Side-chain changes in a minibinder against a DUF3263 domain-containing protein

The target is a DUF3263 domain-containing protein from Actinomycetes.

Target sequence: MIPADAWSAMEEEERPALTEREQQIIAFETKWWKHAGAKEQAIRDTFDLSSTRYYQLLNGLLDNPAALEHDPVLIGRLRRLRSARARTRRR

Starting binder sequence: SFRDKVKEKFLKYVKEKDRDDAIAFFDEYMRNLAAQGQLPESESDAAIESVADAQLGAFDLYLDYRQ

In silico complex, binder last:
């Protein structure tokens, strides 16, 4: 008989887990900002990242199944936004 | 060069009004990849397309939040 905690540990070892920073990025994306400059400053203050690096990380995070499991509504919305813009550009 | 080929493919799908932002974004993105050891080992056409597609995805998210 396999204990429940053994199953949980096995799944964690087999799946890519979200880092603490990745979880913080997802939470950060639930916020709204008065203007783009405010968001860019908050990214620098919160993560010590440039805007370019932040969106590089966010873009990769959207493809991580663990992110979708963590926040399906937010990640689903951002994936749809990215896909819609990619489709428009490829016309 | 590989960098030039990626830049060309990336900018092909960027609107003219966003070109200056895209060039600055591209330059830093490539520096980030190099600094993190994330540049592909192969300079194949598939590698060029893969890097350019990832940059376009990141740039789309970047532009969306600059409104």
């Amino acid at each position: 008989m396999i204990p429940a905690d053994a199953w949980s540990a096995m799944e964690e070892e087999e799946r890519p887990a979200l880092t603490e920073r990745e979880q913080q990025i997802i939470a950060f994306e639930t916020k709204w900002w008065k203007h783009a400059g405010a968001k860019e400053q908050a990214i620098r203050d919160t993560f010590d990242l440039s805007s370019t690096r932040y969106y590089q990380l966010l873009n990769g995070l959207l493809d991580n199944p663990a992110a979708l499991e963590h926040d399906p509504v937010l990640i689903g919305r951002l994936r749809r936004l990215r896909s819609a813009r990619a489709r428009t550009r490829r016309r | 060069s590989f960098r030039d080929k990626v830049k060309e493919k990336f900018l092909k799908y960027v609107k003219e009004k966003d070109r200056d932002d895209a060039i600055a974004f591209f330059d830093e993105y490539m520096r980030n990849l190099a600094a993190q050891g994330q540049l592909p080992e192969s300079e194949s056409d598939a590698a060029i397309e893969s890097v350019a597609d990832a940059q376009l995805g990141a740039f789309d998210l970047y532009l969306d939040y600059r409104q």

All structures and binding effects described here are predicted by computation, and none has been measured.

Round 1 applies Glu28Asp/Asp64Pro to the starting binder, which serves as the reference until a variant outranks it. Glu28, in binder helix 2, hydrogen bonds to target Ser50 and rests against Thr52, while Asp64, in helix 3, touches target Leu81 and forms a salt bridge with Arg85. Computed binding is about the same, and the reference stays. Asp28 now hydrogen bonds to target Thr52, and Pro64 lies against target Arg85. The salt bridge at position 64 appears dispensable, although contacts also shift elsewhere.

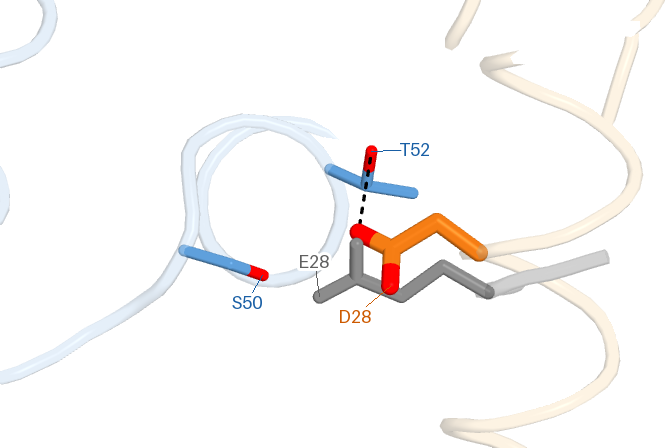
Glu28Asp beside target Ser50 and Thr52, with the old side chain in gray, the new one in orange and target residues in blue. Throughout, dashed lines are the polar contacts of just the one model drawn; the text goes by what most predictions agree on, which may be fewer bonds.

Round 2 tests Leu61Val/Tyr65Trp in helix 3. Leu61 sits among target Tyr55, Leu58, Asn59 and Leu62, and Tyr65 hydrogen bonds to target Glu29 while leaning on Lys39 and Tyr55. The modelled interaction gets much weaker, and the pair is dropped. Val61 meets target Arg82 but loses Asn59 and Leu62, and Trp65 reaches target Ala36 but loses the hydrogen bond. Poorer hydrophobic filling, the bulkier ring or both could be responsible.

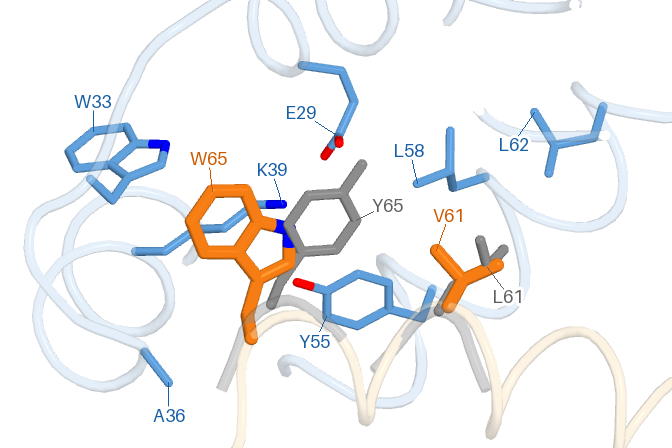
Leu61Val/Tyr65Trp with target Glu29, Ala36, Lys39, Tyr55, Leu58 and Leu62.

In round 3, Asn32His/Asp60Gln replaces a helix 2 asparagine that touches target Arg53 and hydrogen bonds to Gln56, and a helix 3 aspartate that touches target Arg85 and pairs with Arg89. The variant ranks worse and is not kept. His32 and Gln60 stay against target Arg53 and Arg85, respectively, but the hydrogen bond and salt bridge disappear. Either polar loss may account for the decline.

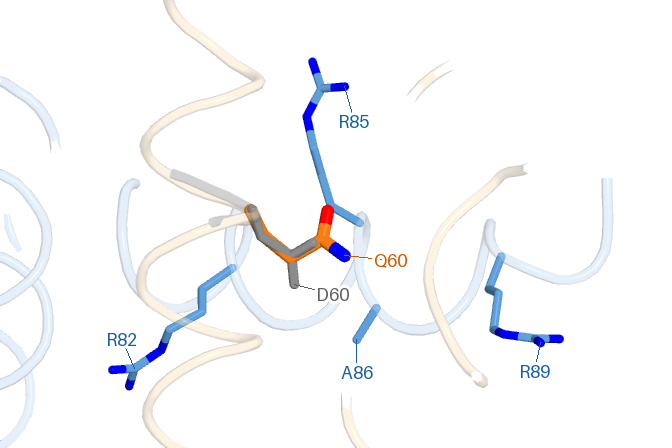
Asp60Gln with target Arg82, Arg85, Ala86 and Arg89.

Round 4 makes the single change Leu61Ala, at the residue lying among target Tyr55, Leu58, Asn59 and Leu62. Computed binding goes down sharply, so leucine stays. The binder can no longer be placed reliably on the target, which suggests that it depends on leucine filling this largely hydrophobic patch, something a methyl group cannot do.

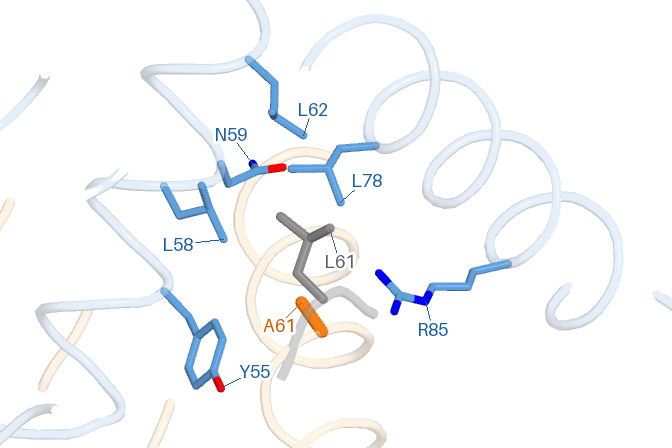
Leu61Ala with target Tyr55, Leu58, Asn59 and Leu62.

Round 5 introduces Tyr13Trp/Leu61His, changing the same leucine along with a helix 1 tyrosine that rests on target Arg89. This design ranks far worse and is discarded. Its position on the target is too uncertain to assign contacts. A polar histidine probably suits the target's leucines poorly, though a cost from the tryptophan cannot be excluded.

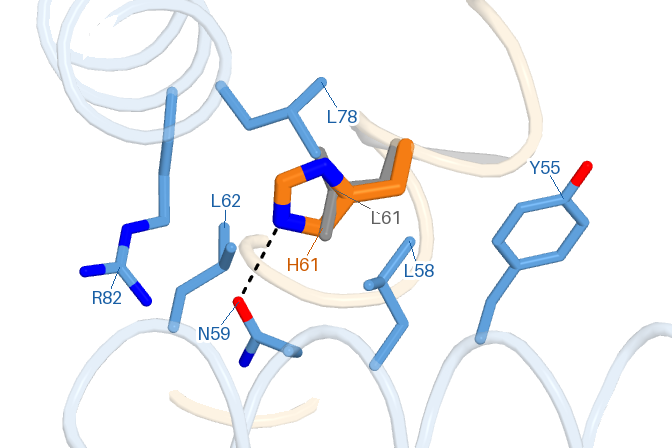
Leu61His with target Tyr55, Leu58, Asn59 and Leu62.

Round 6 takes Glu28Asp alone, shortening the side chain that reaches target Ser50 and Thr52. The modelled interaction is essentially unchanged, as is the reference. Asp28 still touches target Thr52 but loses the bond to Ser50. That bond seems to matter little, although a new hydrogen bond from binder Tyr62 to target Glu40 may compensate.

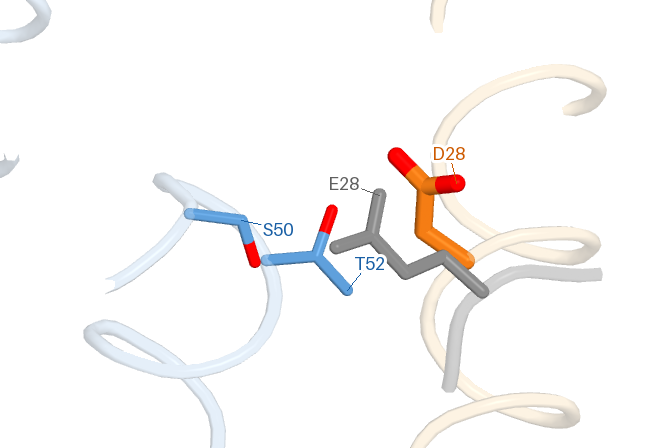
Glu28Asp with target Ser50 and Thr52.

The changes in round 7 are Tyr29Phe/Asp53Phe. Binder Tyr29, in helix 2, lies against target Thr52 and Gln56, whereas binder Asp53, in helix 3, has no lasting contact with the target. Computed binding goes down steeply, and neither change is retained. Phe29 keeps the same partners and Phe53 finds none. Binder Asn32 slips off target Arg53, but the contacts do not explain so large a drop.

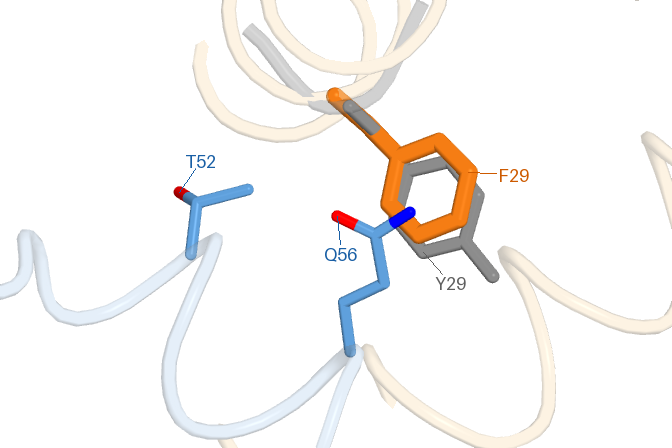
Tyr29Phe with target Thr52 and Gln56.

Round 8 tests Tyr65Asp, replacing the ring that hydrogen bonds to target Glu29 and touches Lys39 and Tyr55. The modelled interaction gets much stronger, and this variant becomes the reference. Asp65 remains against target Lys39 and Tyr55, now forming a salt bridge with the lysine and a hydrogen bond with the tyrosine. These bonds apparently outweigh any repulsion from the nearby negative charge of target Glu29.

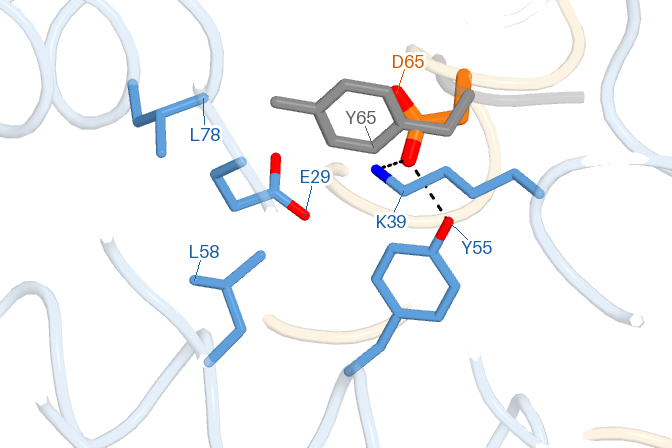
Tyr65Asp with target Glu29, Lys39 and Tyr55.

In round 9, Tyr13Gln replaces the helix 1 ring beside target Arg89. The design ranks about level with the reference and is not adopted. Gln13 hydrogen bonds to target Arg89, and binder Gln67 to target Arg85. Such bonds may gain little because polar groups must give up water to form them.

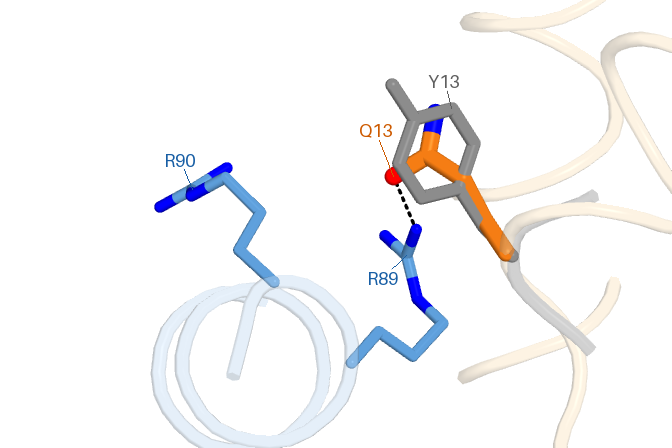
Tyr13Gln with target Arg89 and Arg90.

Round 10 applies Gln36Asn/Asp64Ala. In the reference, Gln36 of helix 2 touches target Arg53, and Asp64 touches target Leu81. Computed binding goes up, and both changes are carried forward. Binder Asn36 and Gln38 hydrogen bond to target Arg53, Ala64 stays on target Leu81, and binder Asp60 gains a backbone hydrogen bond with target Arg85. The shorter amide may engage the arginine better, and alanine may suit a leucine neighbour better than a carboxylate does, but the effects cannot be separated.

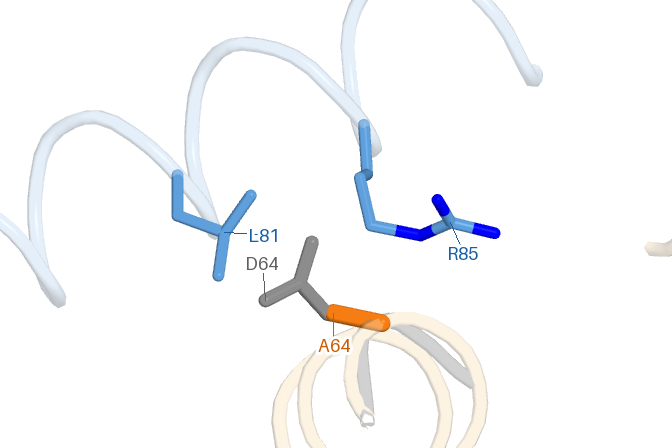
Asp64Ala with target Leu81 and Arg85.

Round 11 introduces Leu63Arg at a helix 3 position that only grazes target Arg85. The modelled interaction gets weaker, and leucine is kept. Arg63 brings its positive charge close to that target arginine, making repulsion the likely cause.

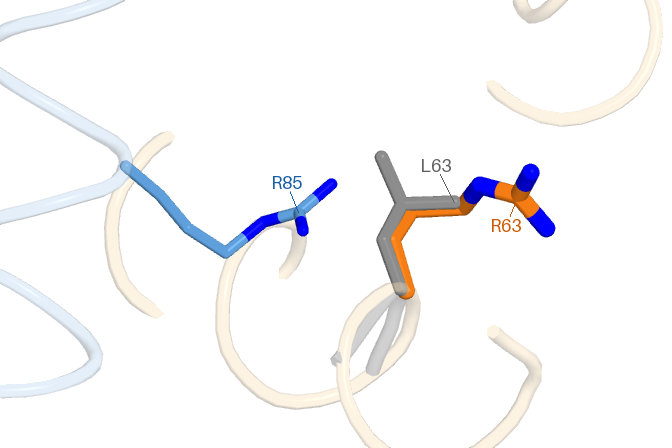
Leu63Arg with target Arg85.

Round 12 tests Tyr13Gln/Gln55Ala. Binder Tyr13 now just brushes target Arg89, and binder Gln55, in helix 3, has no consistent target partner. The pair ranks better and becomes the reference. Gln13 hydrogen bonds to target Arg89, while Ala55 makes no stable contact. Elsewhere, binder Glu28 gains hydrogen bonds to target Ser50 and Thr52, and some other contacts lapse. Since Tyr13Gln alone is neutral on an earlier reference, an indirect effect of Ala55 is plausible but unproven.

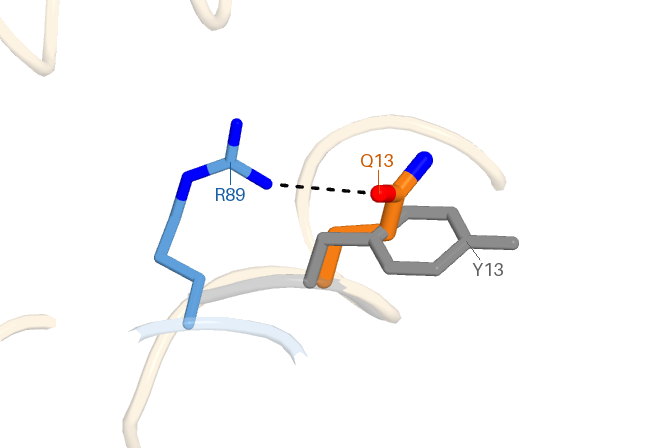
Tyr13Gln with target Arg89.

In round 13, Asp60Ala/Arg66Glu alters two charges in helix 3. Asp60 lies along target Arg85 and Arg89, with a backbone hydrogen bond to the former and a salt bridge to the latter, and Arg66 touches target Ala36 and pairs with Glu40. Computed binding goes down by a wide margin, leaving the reference in place. The binder shifts on the target, with Ala60 merely skimming target Tyr55 and Glu66 holding no partner. Losing the salt bridges probably drives the result, and target Glu40 may also repel the new glutamate.

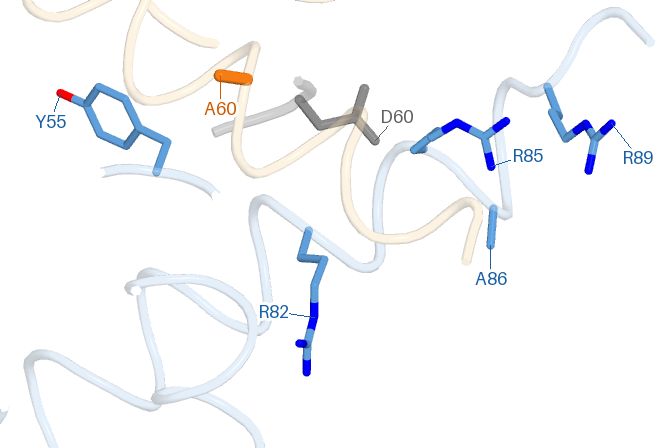
Asp60Ala with target Tyr55, Arg82, Arg85 and Arg89.

Round 14 applies Phe25Gln/Ala54Leu. Phe25, in helix 2, rests on target Thr52 and Tyr55, and Ala54, in helix 3, has a backbone hydrogen bond with target Asn59. The variant ranks worse and is set aside. Leu54 preserves the backbone bond, while Gln25 trades the ring's contacts for a hydrogen bond to target Thr52. That trade is likely unfavorable, though the bulk of the leucine could also contribute.

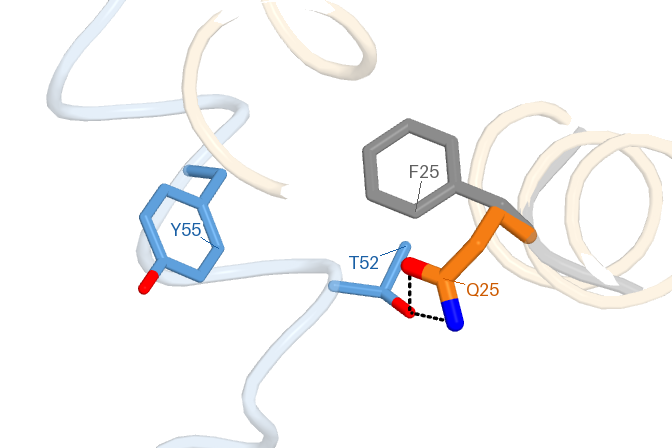
Phe25Gln with target Thr52 and Tyr55.

Round 15 tests Asp60Glu, lengthening the acid that lies along target Arg85 and Arg89. The modelled interaction gets weaker, so aspartate remains. Glu60 forms salt bridges with both arginines, yet the backbone bond with target Arg85 is lost, as is the bond from binder Gln13 to target Arg89. The geometry of the shorter acid seems to matter more than added charge pairing.

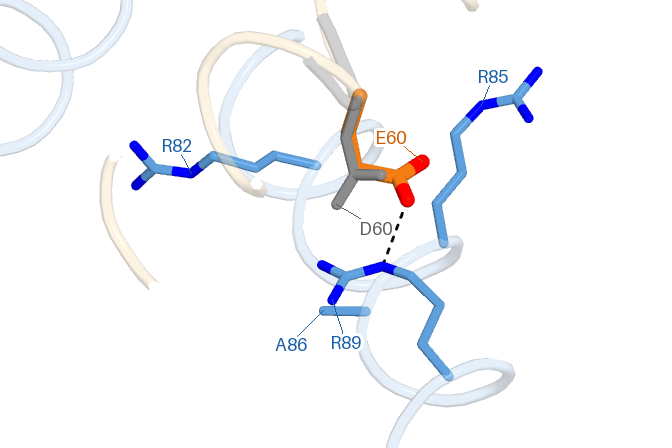
Asp60Glu with target Arg82, Arg85, Ala86 and Arg89.

In round 16, Gln13Leu replaces the amide that hydrogen bonds to target Arg89. Computed binding holds about steady, and the reference stands. Leu13 makes only glancing contact with the arginine, which again suggests that this hydrogen bond adds little.

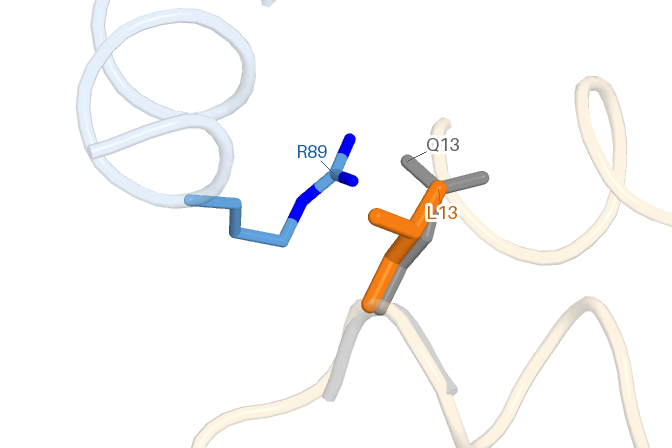
Gln13Leu with target Arg89.

The best design overall is the reference from round 12, which carries Tyr13Gln/Gln36Asn/Gln55Ala/Asp64Ala/Tyr65Asp. It ranks far better than the starting binder, and its interface is predicted with confidence.

Final binder sequence: SFRDKVKEKFLKQVKEKDRDDAIAFFDEYMRNLAANGQLPESESDAAIESVADAALGAFDLYLADRQ

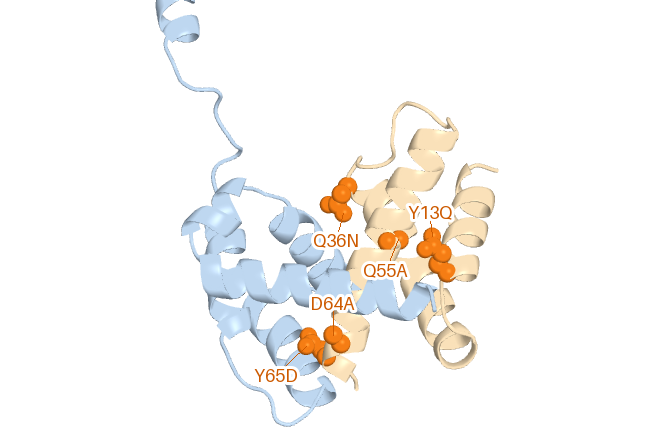
The final complex, with the target in pale blue, the binder in pale orange and side chains that differ from the start as orange spheres.

The predictions favor a binder whose helix 3 sets a hydrophobic anchor among complementary charges. Position 61 is best served by leucine, against target Leu58, Asn59 and Leu62. Aspartate is preferred at position 65, facing target Lys39 and Tyr55, and at position 60, facing target Arg85 and Arg89. An arginine at 66 to pair with target Glu40, and a phenylalanine at 25 in helix 2 to cover target Thr52 and Tyr55, also look worth keeping, though that evidence comes from paired changes. The same caution applies to binder Asn36 near target Arg53, and to binder Ala55 and Ala64. Position 13 tolerates varied side chains, and position 28 accepts either acid.

The predictions disfavor shrinking binder Leu61, lengthening the acid at 60 and placing a positive charge at 63 beside target Arg85. Paired changes also argue against a polar residue at 61, a neutral one at 60, an acid at 66, and phenylalanines at 29 and 53 together. An extra hydrogen bond or salt bridge does not by itself raise computed binding, and the clearest gain comes where a short acid adds such bonds while staying in contact with target Lys39 and Tyr55.